The target is the carrier domain of tyrocidine synthase 3 from Brevibacillus parabrevis.

Target sequence: APRNEWEAKLAAIWESVLGVEPIGVHDHFFELGGHSLKAMHVISLLQRSFQVDVPLKVLFESPTIAGLAPLVAAAR

Starting nanobody, numbered sequentially along the chain: EVQLVESGGGLVQAGGSLGLSCSASGLTFSLYYMGWYRQAPGKQREFVARIFDPEIINYADTVKGRFTISRDNAKNTVYLQMNSLKPEDTAVYYCSSRFYDRPPYWGQGTLVTVSS

Predicted starting complex, target first:
Amino acid sequence: APRNEWEAKLAAIWESVLGVEPIGVHDHFFELGGHSLKAMHVISLLQRSFQVDVPLKVLFESPTIAGLAPLVAAAR
Amino acid sequence: EVQLVESGGGLVQAGGSLGLSCSASGLTFSLYYMGWYRQAPGKQREFVARIFDPEIINYADTVKGRFTISRDNAKNTVYLQMNSLKPEDTAVYYCSSRFYDRPPYWGQGTLVTVSS
């Protein structure tokens, strides 16, 4: 699938968890009000909604949608 | 061409219930954030509810516990079940459809009037 699909899915998750819209692909999760508990919620939603297992550390290491989307796509 | 068509609006007494639906065409429905907004006369349009996926749903605080949003991707339709309606819920309700960072599409709106 195009990278835009995973960016759309990640943006939907982030908007839901953070309560902020719109989310730009270069916006930093932790600068938008993210923290460890919300990051765990993001990982949980990736599992439940899209059946993708991503370690929590990946979000800390790649905290933008642009950086995270290709890693999530590869983890499928 | 994307089209969003709302239905289900009408007059209802306070404490009553009303279900809205919005049919979408011209899009890959499952990839769109679907939502409901409302606008009372003389006020700004305000968020009511949005849904991307059954696990990815948000509500405005003023409607939590009373309104339920759902979607049926096979029918390209989003729903808003409104219970325990109050006169303050009187507004034109708009269906919205948004792909990621693109501007949203809007329906024409359906009027909901809650009488006391």

All structures and outcomes here come from computed predictions of the interface, and none reflects a measured affinity.

The first trial makes the replacement L31A in the binder's CDR1, where the leucine rests against E5 in a helix of the target. This is predicted to be harmful, and the starting design remains the baseline. The variant has no reliable modelled pose. Alanine may be too short to cover the nonpolar stem of the glutamate.

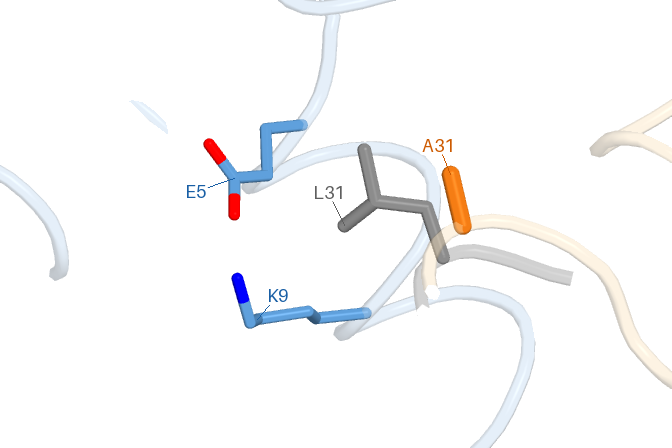
L31A near target E5 and K9, with the old side chain in gray, the new one in orange and target residues in blue. The close-ups each come from a single predicted structure, whose polar contacts are dashed; the discussion ignores those that don't recur across predictions.

Y100N changes a CDR3 tyrosine that lies across target E7, A8, A11 and V25. The prediction is that it is harmful, so the tyrosine stays. The complex cannot be modelled with confidence, and a short polar amide is probably a poor partner for this largely nonpolar patch.

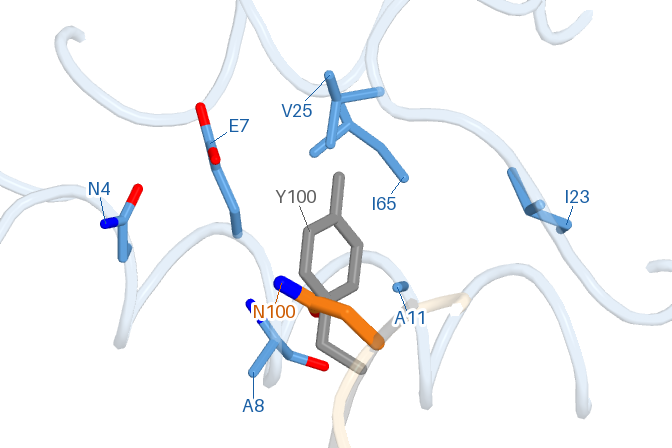
Y100N with target E7, A8, A11 and V25 among the residues drawn.

In CDR2, F52D replaces a phenylalanine that sits against target K9, A12 and F50. It is predicted to be very harmful and is dropped. No dependable pose emerges. The likely cost is the loss of a hydrophobic ring, together with placing a charge where it would be partly shielded from water.

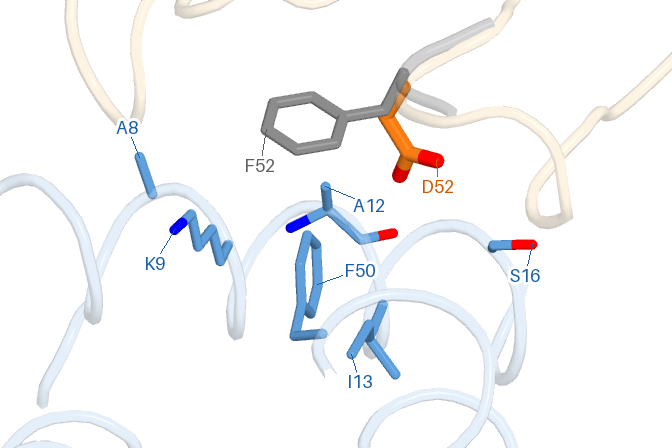
F52D overlaid on the baseline pose, near target K9, A12 and F50.

Y100F removes only the hydroxyl from the binder tyrosine that covers target E7, A8, A11 and V25. The replacement is predicted to be harmless, with no real gain, and the baseline is unchanged. Phenylalanine touches the same residues, which suggests that nonpolar contact matters more here than the hydroxyl.

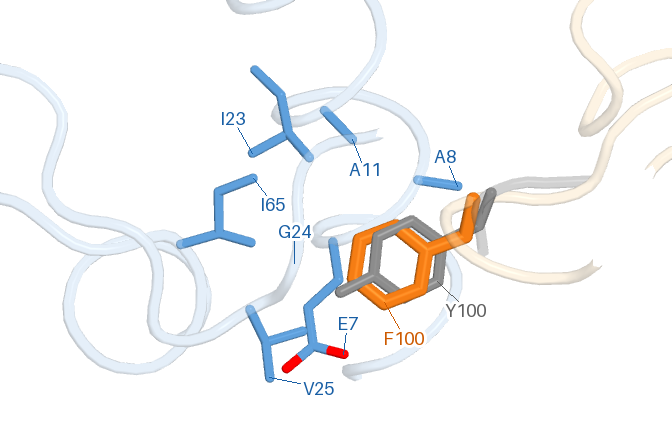
Y100F beside target E7, A8, A11 and V25.

The binder's D53, in CDR2, touches target S49 and forms a hydrogen bond with it. D53Y is predicted to be harmful and is not kept. The variant's placement on the target is uncertain. A large ring may be unable to fit where the short aspartate reaches the serine.

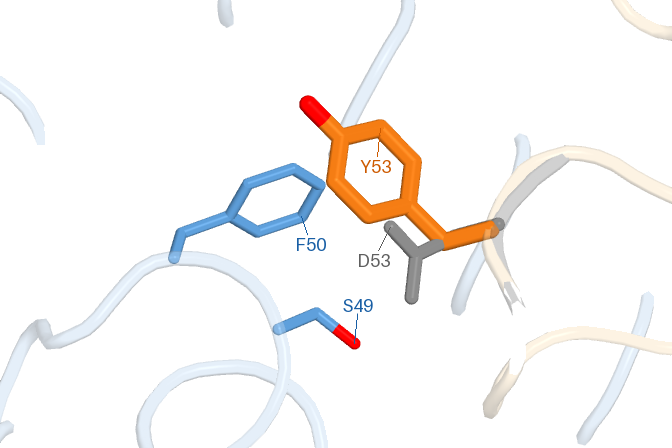
D53Y next to target S49 and F50.

L31P puts proline in place of the CDR1 leucine that contacts target E5. The trial comes out as harmful in the prediction, leaving the baseline as it is. There is no trustworthy pose to inspect, but proline has less reach than leucine and also restricts the backbone, either of which could disturb the contact.

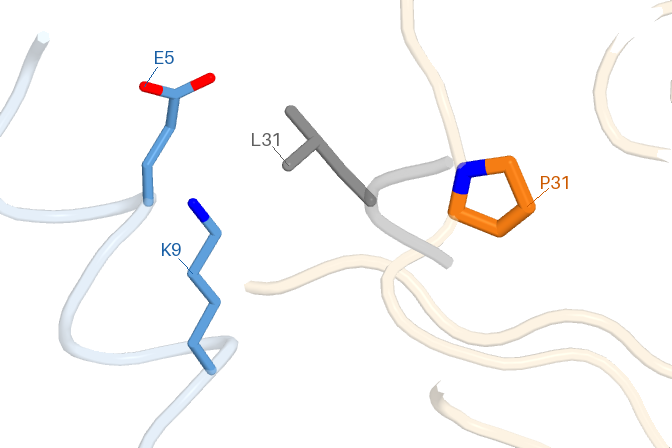
L31P superimposed on the baseline pose, with target E5 and K9.

Y33E alters a CDR1 tyrosine that lies against target A12 and E15 and makes a hydrogen bond to the backbone of A12. A very harmful effect is predicted, and the replacement is discarded. The model does not settle on a pose. Glutamate would bring a negative charge close to target E15 while covering A12 poorly, which plausibly accounts for the result.

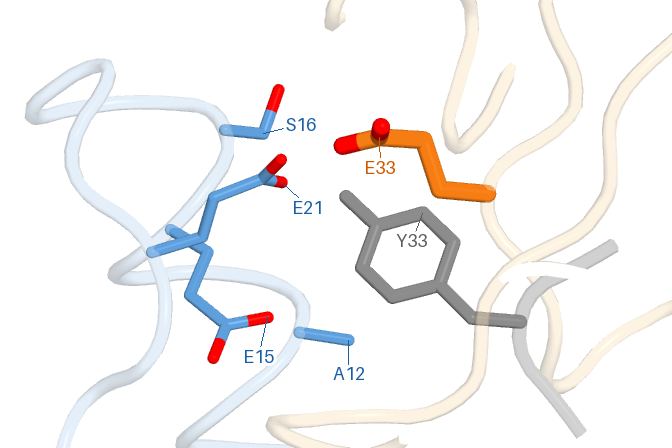
Y33E with target A12, E15, S16 and E21.

Y33M exchanges the same tyrosine, with its backbone hydrogen bond and its contacts at target A12 and E15, for methionine. This is predicted to be very helpful, and the variant becomes the baseline. M33 touches only A12, while the binder's Y100 gains a hydrogen bond to target E7. The tyrosine's hydrogen bond at position 33 appears dispensable, and a flexible, uncharged side chain may settle more easily over the small alanine.

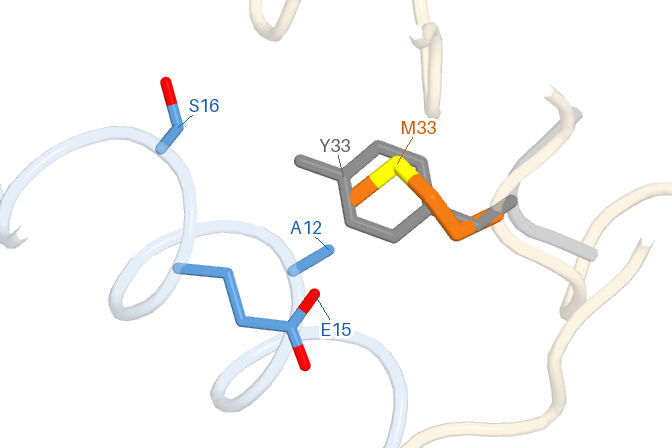
Y33M near target A12, E15 and S16.

On this baseline, L31D puts aspartate where the binder's leucine meets target E5. It is predicted to be very harmful, so leucine is retained. No convincing pose is found. The probable cause is that a nonpolar contact gives way to repulsion between two acidic side chains.

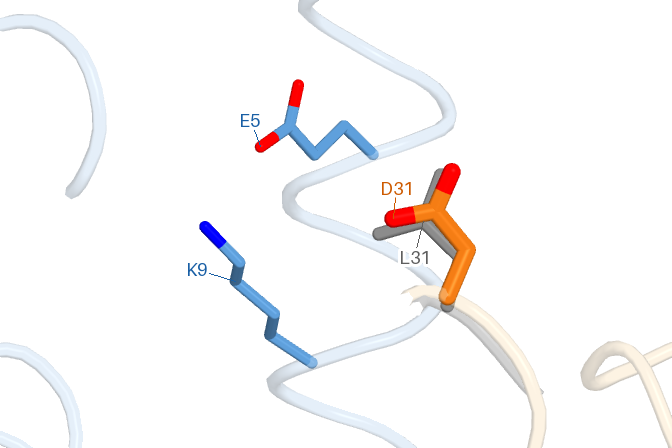
L31D laid over the baseline pose, beside target E5 and K9.

The binder's Y100 now forms a hydrogen bond with target E7 as well as lying on E7, A8, A11 and V25. The replacement Y100M is predicted to be helpful and is carried forward. Methionine touches just E7 and A8, while binder D53 picks up packing against target S49 and binder D101 against target P22. Like tyrosine and phenylalanine, methionine offers a sizeable nonpolar surface, and its flexibility may let CDR3 sit more comfortably.

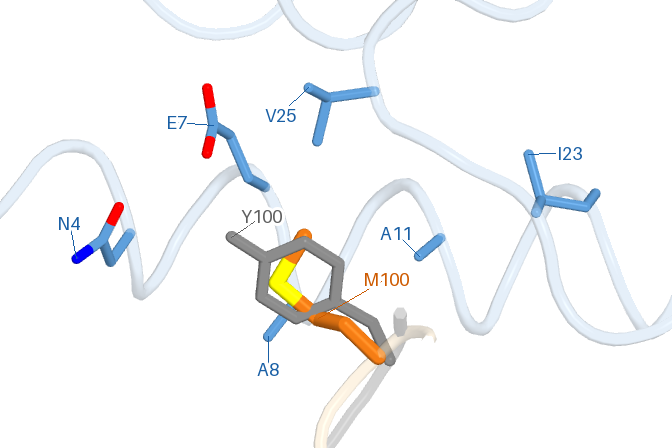
Y100M with target E7, A8, A11 and V25 among its neighbors.

R102L changes a CDR3 arginine that has no consistent contact with the target. The predicted effect is very harmful, and the arginine stays. Leucine makes no lasting contact either, so the contacts do not explain the result. An effect on loop shape or overall charge is possible.

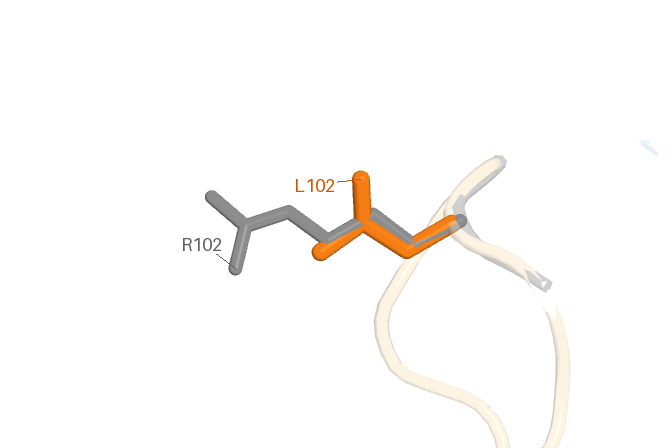
R102L, with no target residue close enough to be drawn.

D53T places threonine at the CDR2 position where aspartate touches target S49 and hydrogen bonds to it. The prediction is helpful, and this variant takes over as the baseline. T53 keeps both interactions and adds contact with target F50. Nearby, binder E55 trades its salt bridge with target R48 for a hydrogen bond to S49. Threonine seems to suit the spot because it is small and combines a hydroxyl for the serine with a methyl group for the aromatic ring.

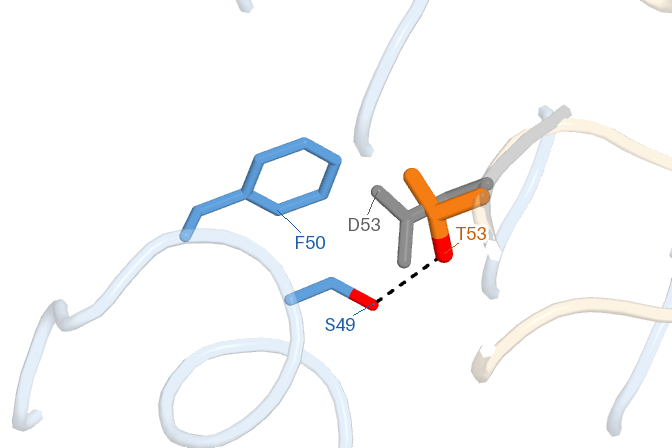
D53T beside target S49 and F50.

R50K swaps one basic residue for another in CDR2, where the arginine currently forms a salt bridge with E21 in a target loop. It is predicted to be helpful and joins the baseline. K50 pairs with both E15 and E21 of the target, although binder I56 loses a contact with target A12. The compact charged tip of lysine may fit better between the two glutamates.

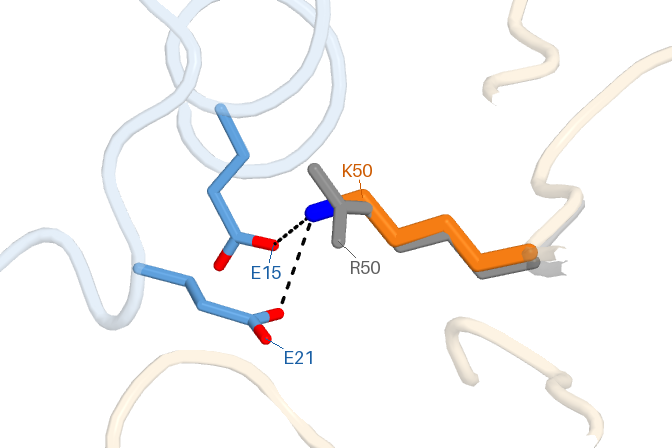
R50K with target E15 and E21.

R98K makes the same exchange in CDR3, at an arginine that forms salt bridges with target E15 and E21 and also lies against E21. This trial is predicted to be harmless but no improvement, so R98 is kept. Lysine preserves both salt bridges. Binder M33 and K50 gain contact with target E15, while the hydrogen bond from framework Y37 to target E21 and the contact of binder D101 with target P22 disappear. Either positive side chain apparently serves here.

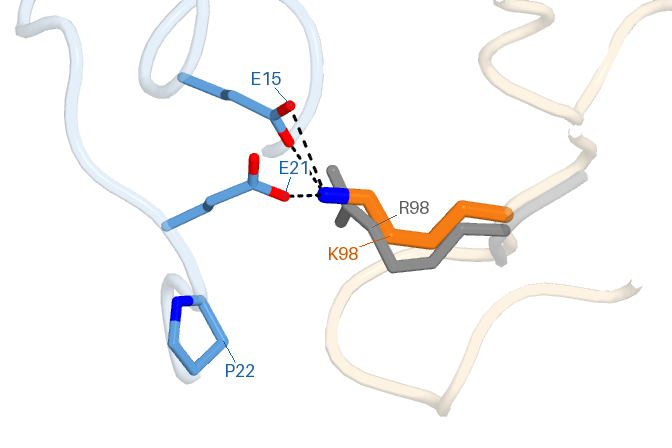
R98K near target E15, E21 and P22.

T53L replaces the binder threonine that hydrogen bonds to target S49 and touches both S49 and F50. It is predicted to be very harmful, and the baseline stands. L53 contacts only F50. Binder F52 loses its contact with target F50, and binder E55 loses its interactions with R48 and S49, though binder D101 newly touches target G24. A bulkier side chain that cannot bond to the serine probably unsettles this part of CDR2, in line with the tyrosine result.

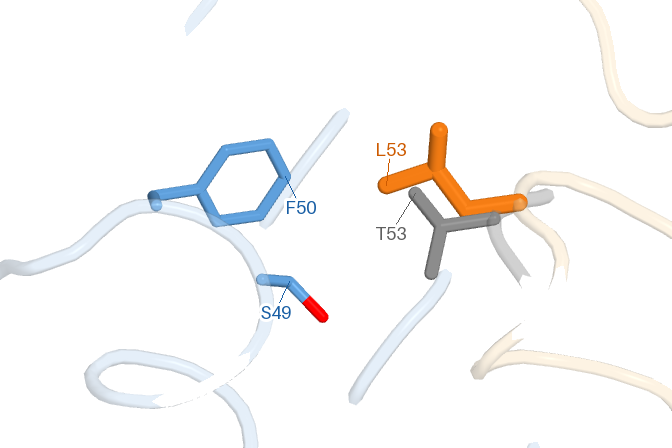
T53L next to target S49 and F50.

L31W puts tryptophan at the CDR1 position where leucine leans on target E5. The replacement is predicted to be harmful and is set aside. W31 still touches E5, and binder I56 regains contact with target A12, so the contacts give no clear reason for the decline. Taken with the other replacements here, it suggests a preference for a medium-sized nonpolar side chain.

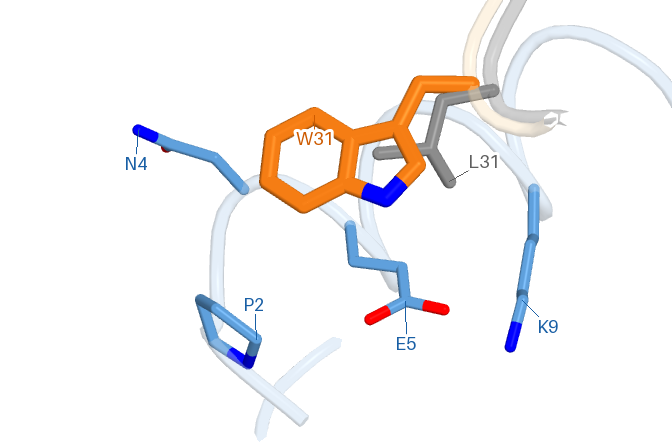
L31W with target P2, N4, E5 and K9.

R98Q substitutes a neutral amide for the CDR3 arginine that pairs with target E15 and E21. The outcome is predicted to be very harmful, and arginine remains. Q98 only grazes E21 and forms neither salt bridge. The hydrogen bonds from binder Y37 to target E21 and from binder N58 to the backbone of target S16 are also lost. Since lysine is tolerated, the positive charge is most likely what this position needs.

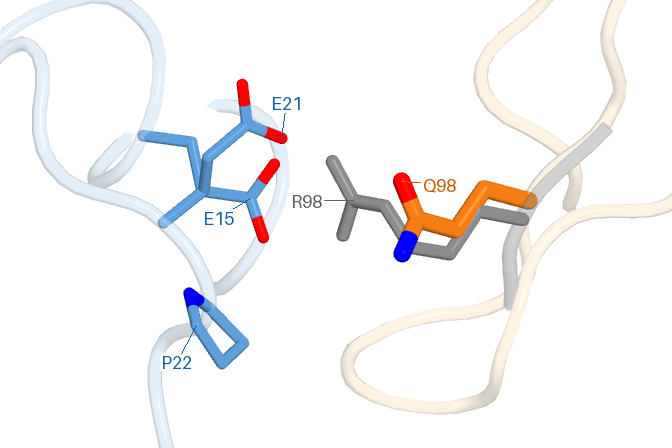
R98Q beside target E15, E21 and P22.

The best design overall carries Y33M, Y100M, D53T and R50K. It is predicted to be far better than the starting nanobody, and its interface is modelled with confidence.

Final sequence: EVQLVESGGGLVQAGGSLGLSCSASGLTFSLYMMGWYRQAPGKQREFVAKIFTPEIINYADTVKGRFTISRDNAKNTVYLQMNSLKPEDTAVYYCSSRFMDRPPYWGQGTLVTVSS

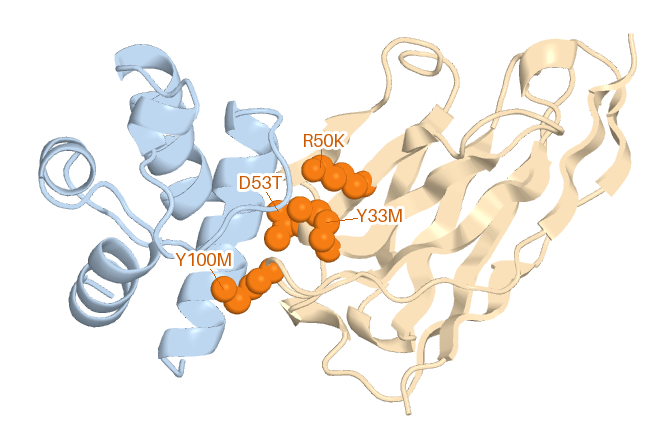
The whole final complex, with the target in pale blue, the binder in pale orange and the side chains that differ from the start as orange spheres.

The predictions favor a binder that covers the target's helical face with nonpolar side chains and meets the acidic pair E15 and E21 with positive charge. On the helical face, that means leucine at binder position 31 against target E5, methionine at 33 over A12, and phenylalanine at 52 against K9, A12 and F50. At position 100, over target E7 and A8, methionine does best and an aromatic ring also serves. For the acidic pair, lysine is preferred at binder position 50, and either arginine or lysine works at 98. Beside target S49 and F50, position 53 favors a small hydrogen-bonding residue, with threonine the best of those tried. Binder Y37, E55, I56, N58, F99 and D101 also contact the target in the final model, but their preferences are untested.

The predictions argue against acidic residues at binder positions 31, 33 and 52, a short polar residue at 100, bulky residues at 53, and loss of the charge at 98. They also disfavor making L31 smaller, larger or more rigid, and replacing R102 with leucine, even though that arginine has no steady contact with the target.